# Tuning a nanobody against a bacterial reverse transcriptase

The target, a bacterial RNA-directed DNA polymerase or possibly one domain of it: MREMYERLHLRVNEKKTEVGPVFGRKFLGYCLRRWSGNTVKVAVASKALDTFKQRIRDITRRVGGKSLKQVAEQMREYLPGWKAYFSLAQTPQTFKDLDSWTRHRLRAIQLKQWRTGTTAYSRLRALGATHELAALIAGGTGSWWGHSEAGLNRILTVKYFDDLGFPRLT

The starting nanobody: QVQLVESGGGLVQAGGSLRLSCAASGFTGEVDNMYWYRQAPGKEREWVAAIWIGVGLTEYADSVKGRFTISRDNAKNTVYLQMNSLKPEDTAVYYCYVNDGGDYWGQGTQVTVSA

The predicted pose of the binder on its target:
Amino acid sequence: MREMYERLHLRVNEKKTEVGPVFGRKFLGYCLRRWSGNTVKVAVASKALDTFKQRIRDITRRVGGKSLKQVAEQMREYLPGWKAYFSLAQTPQTFKDLDSWTRHRLRAIQLKQWRTGTTAYSRLRALGATHELAALIAGGTGSWWGHSEAGLNRILTVKYFDDLGFPRLT
Amino acid sequence: QVQLVESGGGLVQAGGSLRLSCAASGFTGEVDNMYWYRQAPGKEREWVAAIWIGVGLTEYADSVKGRFTISRDNAKNTVYLQMNSLKPEDTAVYYCYVNDGGDYWGQGTQVTVSA
């Protein structure tokens, strides 16, 4: 905690026990959060999380006519800077959750861009899906969110999106 | 040992409401994200809703958006699905699901919506 204060030139608000931004320009977007026992951790403030969520929604908007490559370019313009700015946050689960949510949206985009069950089946088979899994996902293409985790995640993996150039927080 | 237990299913008339619960146990920490799926007889299992618990994000299938609400109990590893304005086509076995180092499914709870 103190080492982080020195790096960020942060000052703790000693009058408050609330979680929130803690003073000075170096604390913009950070807050202090109570953890198990008597420890306190530096976290991303809810306002900064809301801004991040909105930016990802804007980039991953399915009606924009963008290819996944163009989406990756836009994310490369945003995520690395955000990650670097919040690098002192002591809450790794927050970053994992945001990455997981982002991939959920990316999988939905991929399904929409394949447009038909025939194309989805063909593309999934080319990516190494079994006939059974590809047929299952292709048969449910009208419910494109419905397969983004419990099936599609085994084919459109973290590696798949890494290879397309998508940045991650983790 | 990881377990997911659904409850709250039942028989309800069209236009009615039900609240499903999914209690998670045996996980090393808080469950990060949970999903609701459903499976009608003779149909494929389909996703209904998801929650990323630590960041308060929710997503819904188009067929239930505006009618169903996923939420959590902050003090427990329990996630709820509030189902309003139920339709006969919502009749299914509802499952909770976690993808955290493996595929973990609950036993399911039956929801039946009569006309």

The site is a largely helical surface around the target's Trp101 and His104, flanked by basic Lys53 and Arg105, acidic Asp97, and a loop carrying Glu149 and Ala150. The nanobody's CDR2 lies against the helices, while CDR1, CDR3 and framework residues reach the loop. Numbering runs sequentially along each chain rather than following an antibody scheme.

Every structure here, and every gain, loss or tie, is a computational estimate rather than a measurement. Each step mutates the incumbent, the best design so far.

## Step 1: Across the CDRs

Y35I/W52D/Y97F/D103E is predicted to be severely damaging. The model cannot place this variant reliably. The binder's Trp52 had rested against the target's Asp97, Ser100, Trp101 and His104, so a small acid there is a plausible, though unisolated, culprit.

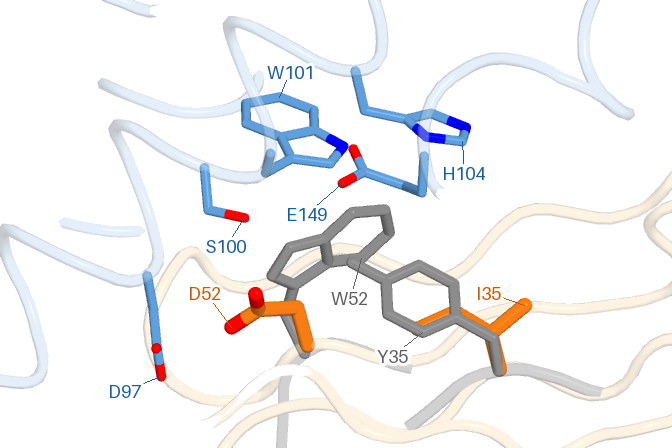
W52D and Y35I overlaid on the earlier pose near target Trp101 and Glu149, with old side chains gray, new ones orange and target residues blue. In every panel, a dashed line is a polar contact in that particular model; the text counts only contacts that most of the models share.

## Step 2: Beside the target loop

Y35R/G54A/Y97N/N99D scores far below the starting design. No dependable pose emerges. The binder's Tyr97 had covered target Ala150, and its new Asp99 could sit uncomfortably near target Glu149, but neither effect is tested alone.

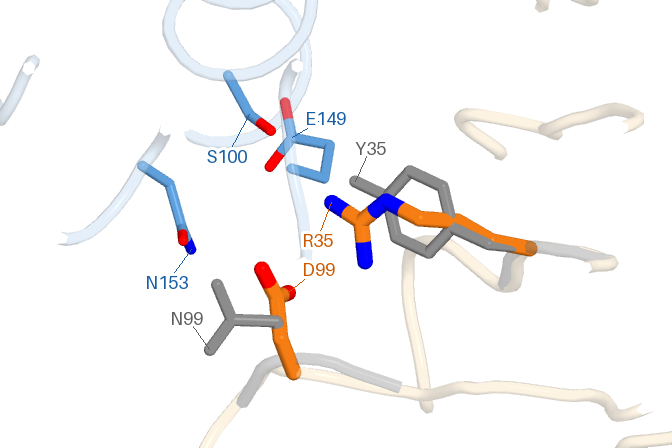
Y35R and N99D overlaid on the earlier pose, near target Glu149 and Asn153.

## Step 3: Position 55

With V55I, predicted binding is weaker. This CDR2 residue keeps its backbone hydrogen bond to target Lys53 and its packing against Thr94, Asp97 and Leu98, and now also presses on Lys53. Elsewhere, binder Trp47 leaves target His104 while new polar contacts form, so the contacts offer no clear explanation.

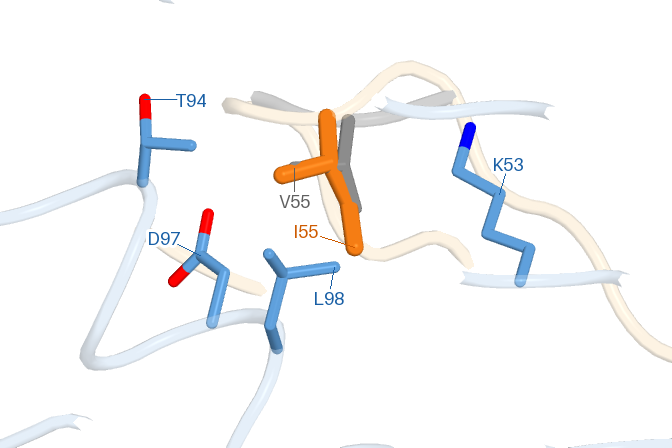
V55I among target Lys53, Thr94, Asp97 and Leu98.

## Step 4: Position 32

D32H is predicted to be advantageous and becomes the incumbent. In CDR1, Asp32 had hydrogen-bonded to target Gln93 but sat near the target's equally negative Asp97. Histidine keeps only the packing against Gln93, suggesting that relief from repulsion outweighs the lost bond.

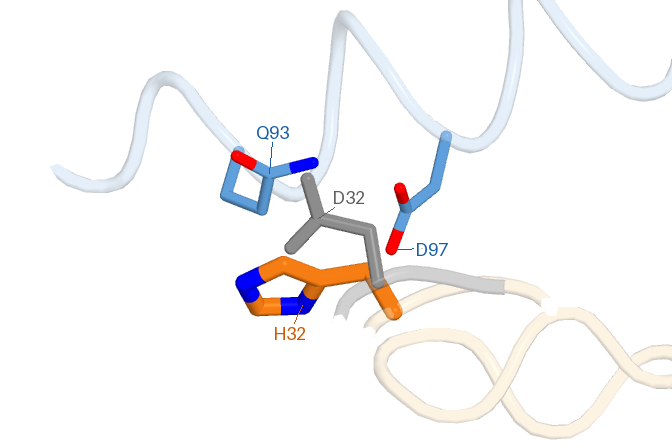
D32H beside target Gln93 and Asp97.

## Step 5: Positions 59 and 97

E59Q/Y97W is less likely to bind, by the model. The binder's Glu59 had a salt bridge to target Arg105 and a hydrogen bond to Trp101; neutral glutamine loses both and rests against Trp145. Binder Trp97 covers more of the target loop, apparently without compensating.

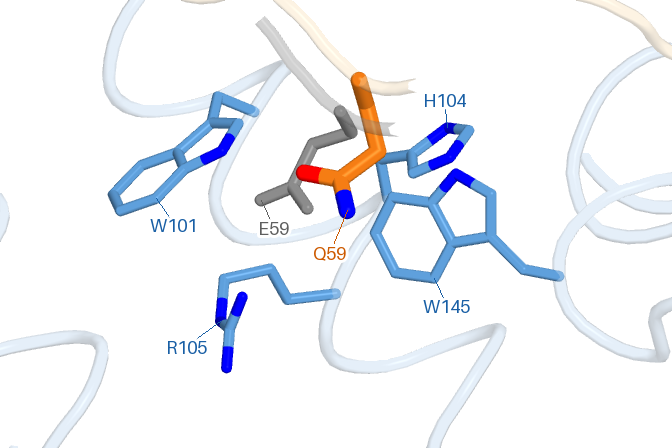
E59Q near target Trp101, Arg105 and Trp145.

## Step 6: Neighbors in CDR2

V55I/L57V scores above the incumbent and replaces it. Ile55 keeps valine's contacts, and Val57, like leucine, lies against the target's Lys53 and Trp101. Since V55I lost on its own, a smaller neighbor may be accommodating it, although His32 is also new since that attempt.

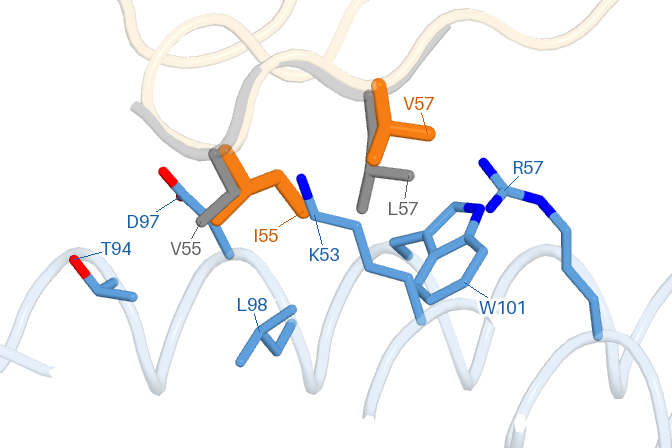
V55I and L57V against target Lys53, Leu98 and Trp101.

## Step 7: Along CDR2

I55V/V57Y/E59L is predicted to bind far more weakly. Its placement is too uncertain to read contacts from. Leucine cannot reproduce the binder's salt bridge to target Arg105, and tyrosine may crowd the space beside target Trp101.

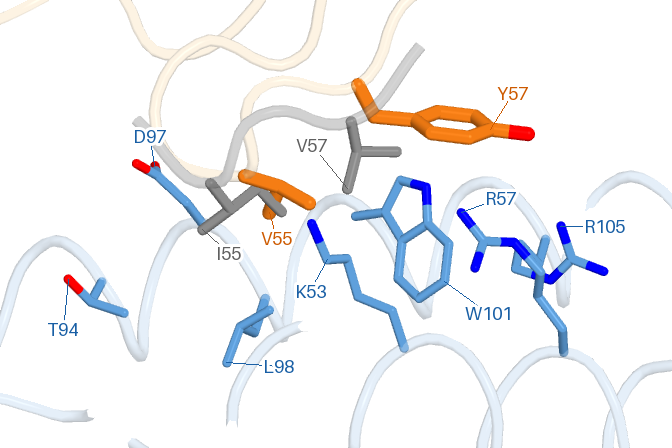
I55V and V57Y near target Lys53, Trp101 and Arg105.

## Step 8: Changing charges

For H32E/E59N/Y97F/D103R, predicted binding is much weaker, with no trustworthy pose. The binder regains an acid near target Asp97 and loses the one facing target Arg105. Both are plausible liabilities, but their shares cannot be separated.

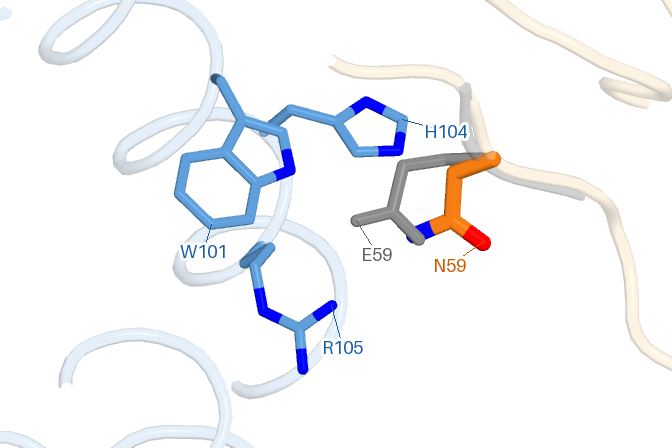
E59N overlaid on the earlier pose, near target Trp101, His104 and Arg105.

## Step 9: Position 57

V57T scores below the incumbent. Threonine keeps the packing against target Lys53 and Trp101 and adds a hydrogen bond to Lys53, but the pose shifts. A hydroxyl may cost more to bury here than its bond repays.

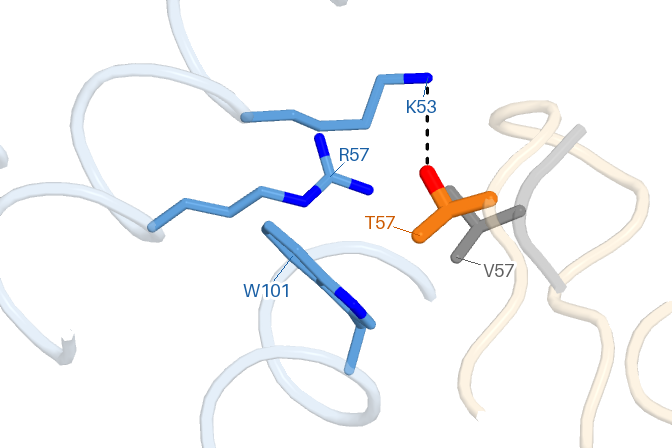
V57T beside target Lys53 and Trp101.

## Step 10: CDR1 and CDR3

N33T/N99Y/D100R/G102R is more likely to bind, by the model, and all four mutations carry forward. The binder's Tyr99 only grazes target Glu149, where asparagine had grazed Asn153, and the other new residues make no lasting contact. The binder becomes more positive, but the contacts do not explain the gain.

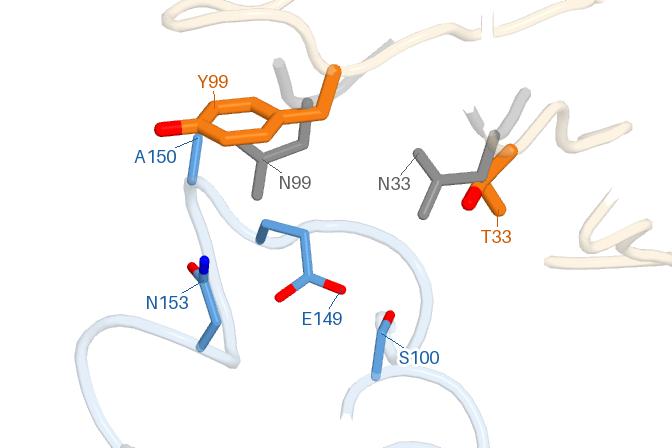
N99Y and N33T near target Ser100, Glu149 and Asn153.

## Step 11: Facing the helices

H32R/W52S/I55E/G56D is predicted to be heavily damaging. The model finds no convincing arrangement. Serine removes the binder's large ring from target Trp101 and His104, while the new CDR2 acids would lie near target Asp97 and Leu98, probably a poor setting for negative charge.

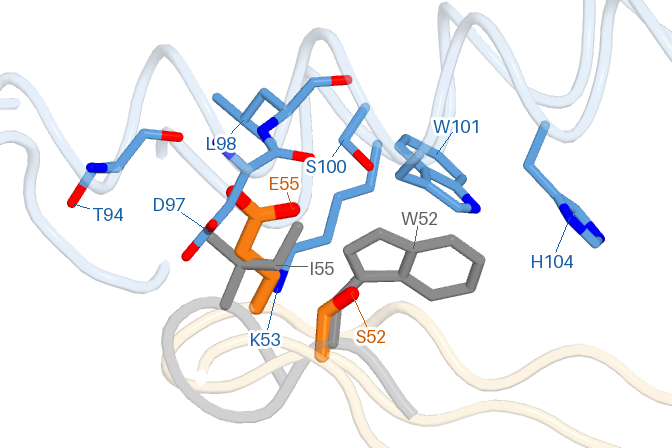
I55E and W52S overlaid on the earlier pose, near target Asp97, Leu98 and Trp101.

## Step 12: Positions 35, 57 and 103

Y35R/V57A/D103E is predicted to bind more tightly and takes over as incumbent. Where tyrosine merely brushed target Glu149, Arg35 forms a salt bridge, packs against Ser148 and hydrogen-bonds to the His147 backbone. Binder Ala57 releases target Lys53 but keeps Trp101, binder Glu103 reaches target Ala150, and binder Thr58 gains a backbone hydrogen bond to target Arg57.

The charge pairing is an appealing explanation, but it is not isolated, and Y35R also appeared in step 2's losing combination.

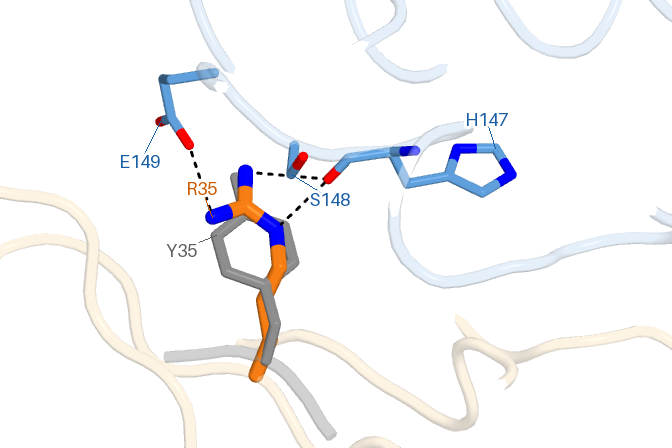
Y35R against target His147, Ser148 and Glu149.

## Step 13: CDR1 and CDR2

H32W/R35H/W52L/I55K scores far below the incumbent and yields no reliable pose. In the binder, histidine is a poor substitute for the arginine paired with target Glu149, leucine cannot make Trp52's hydrogen bond to target Ser100, and lysine brings charge toward target Leu98. Any of these could contribute.

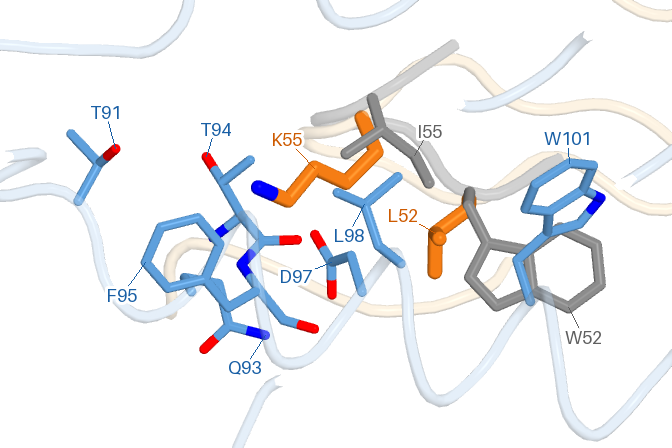
W52L and I55K overlaid on the earlier pose, near target Asp97, Leu98 and Trp101.

## Step 14: Positions 52, 58 and 97

Predicted binding is weaker for W52Y/T58V/Y97G. Binder Tyr52 keeps tryptophan's packing partners, but its hydrogen bond goes to target His104 instead of Ser100. Binder Val58 preserves the backbone bond to target Arg57, while binder Gly97 abandons target Ser148. Either the smaller ring or the missing one could account for the drop.

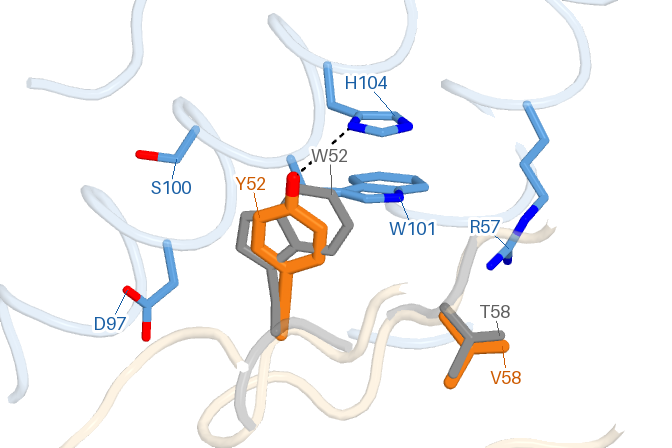
W52Y and T58V near target Arg57, Ser100, Trp101 and His104.

## Step 15: Position 59

E59R is predicted to be severely damaging. The binder's glutamate had bridged target Arg57 and Arg105 and hydrogen-bonded to Trp101. Arginine loses these links and puts positive charge beside Arg105, and the pose shifts. As a single mutation, this is the clearest evidence that the position favors an acid.

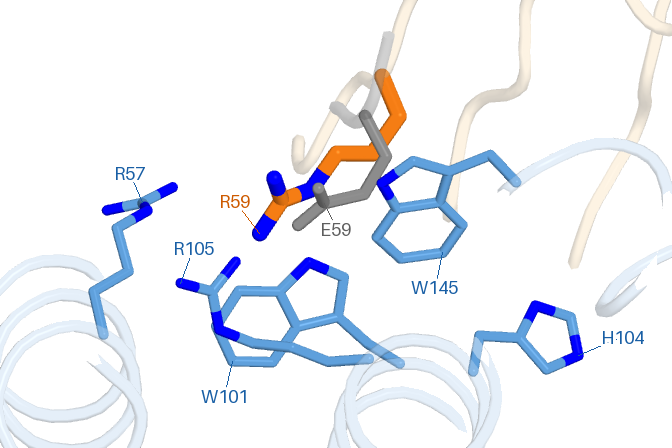
E59R near target Arg57, Trp101 and Arg105.

## Step 16: Positions 57 and 99

A57V/Y99S is less likely to bind, by the model. Binder Val57 regains contact with target Lys53, but Ser99 gives up the tyrosine's packing against target Glu149 and Ala150. The pose moves and binder Thr58 loses its bond to target Arg57, so either mutation could be responsible.

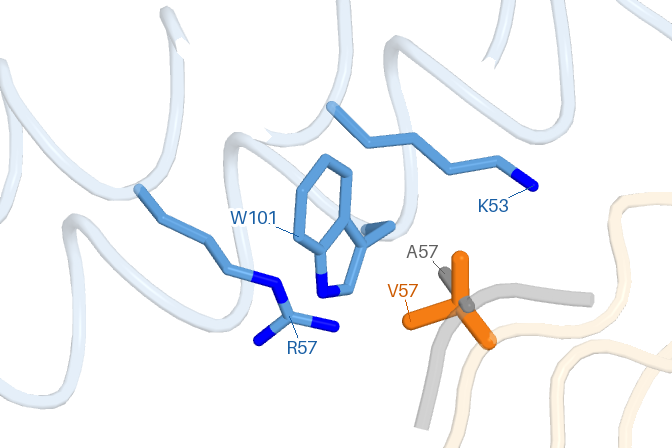
A57V beside target Lys53, Arg57 and Trp101.

## Step 17: Positions 58 and 99

T58F/Y99F is predicted to be tolerated, scoring about level with the incumbent, which stays. Binder Phe58 only skims target Arg57, losing the backbone bond, and Phe99 keeps target Glu149 but not Ala150. New hydrogen bonds to target His147 and Lys53 may offset these losses.

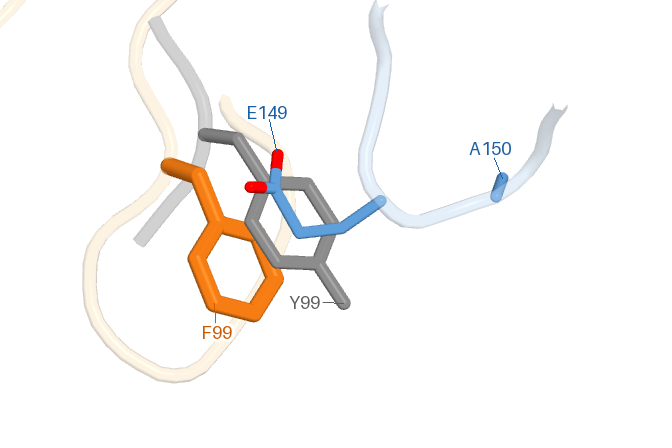
Y99F beside target Glu149 and Ala150.

## Step 18: Nonpolar replacements

R35I/A57F/Y97V/Y99A is predicted to bind much more weakly. Binder Phe57 reaches target Leu49, Lys53 and Leu98 as well as Trp101, but the pose shifts and Ile55 loses its backbone bond to Lys53. Binder Ile35 cannot form a salt bridge with target Glu149, and both tyrosine rings leave the loop. The extra hydrophobic contact apparently cannot cover these costs.

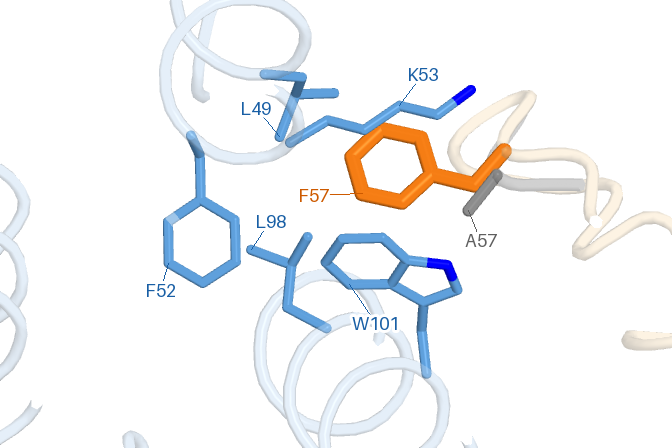
A57F among target Leu49, Lys53, Leu98 and Trp101.

## What this target wants

The best design comes from step 12 and scores far above the start, with a confidently predicted interface: QVQLVESGGGLVQAGGSLRLSCAASGFTGEVHTMRWYRQAPGKEREWVAAIWIGIGATEYADSVKGRFTISRDNAKNTVYLQMNSLKPEDTAVYYCYVYRGREYWGQGTQVTVSA

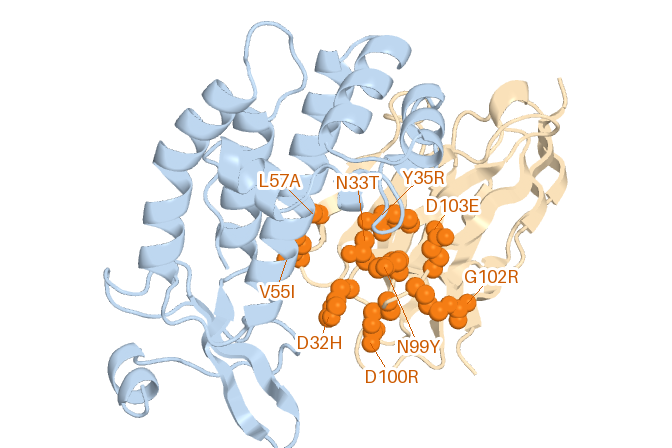
The final complex, with the target pale blue, the binder pale orange and side chains that differ from the start as orange spheres.

Against the target helices, the predictions favor an acid at binder position 59, pairing with target Arg57 and Arg105, and a large aromatic, Trp52, against target Ser100, Trp101 and His104. Framework Trp47 also covers His104. Binder Ile55 suits target Thr94 and Leu98 when accompanied by a small nonpolar residue at binder position 57, and histidine beats aspartate at position 32.

At the target loop, they favor binder Arg35 opposite target Glu149, with aromatic rings at binder positions 97 and 99, though this evidence comes only from combined mutations.

The predictions argue against neutralizing or reversing binder Glu59, placing acids near target Asp97, and putting a hydroxyl at binder position 57. Bulky rings there, and smaller replacements for Trp52, appear only in losing combinations.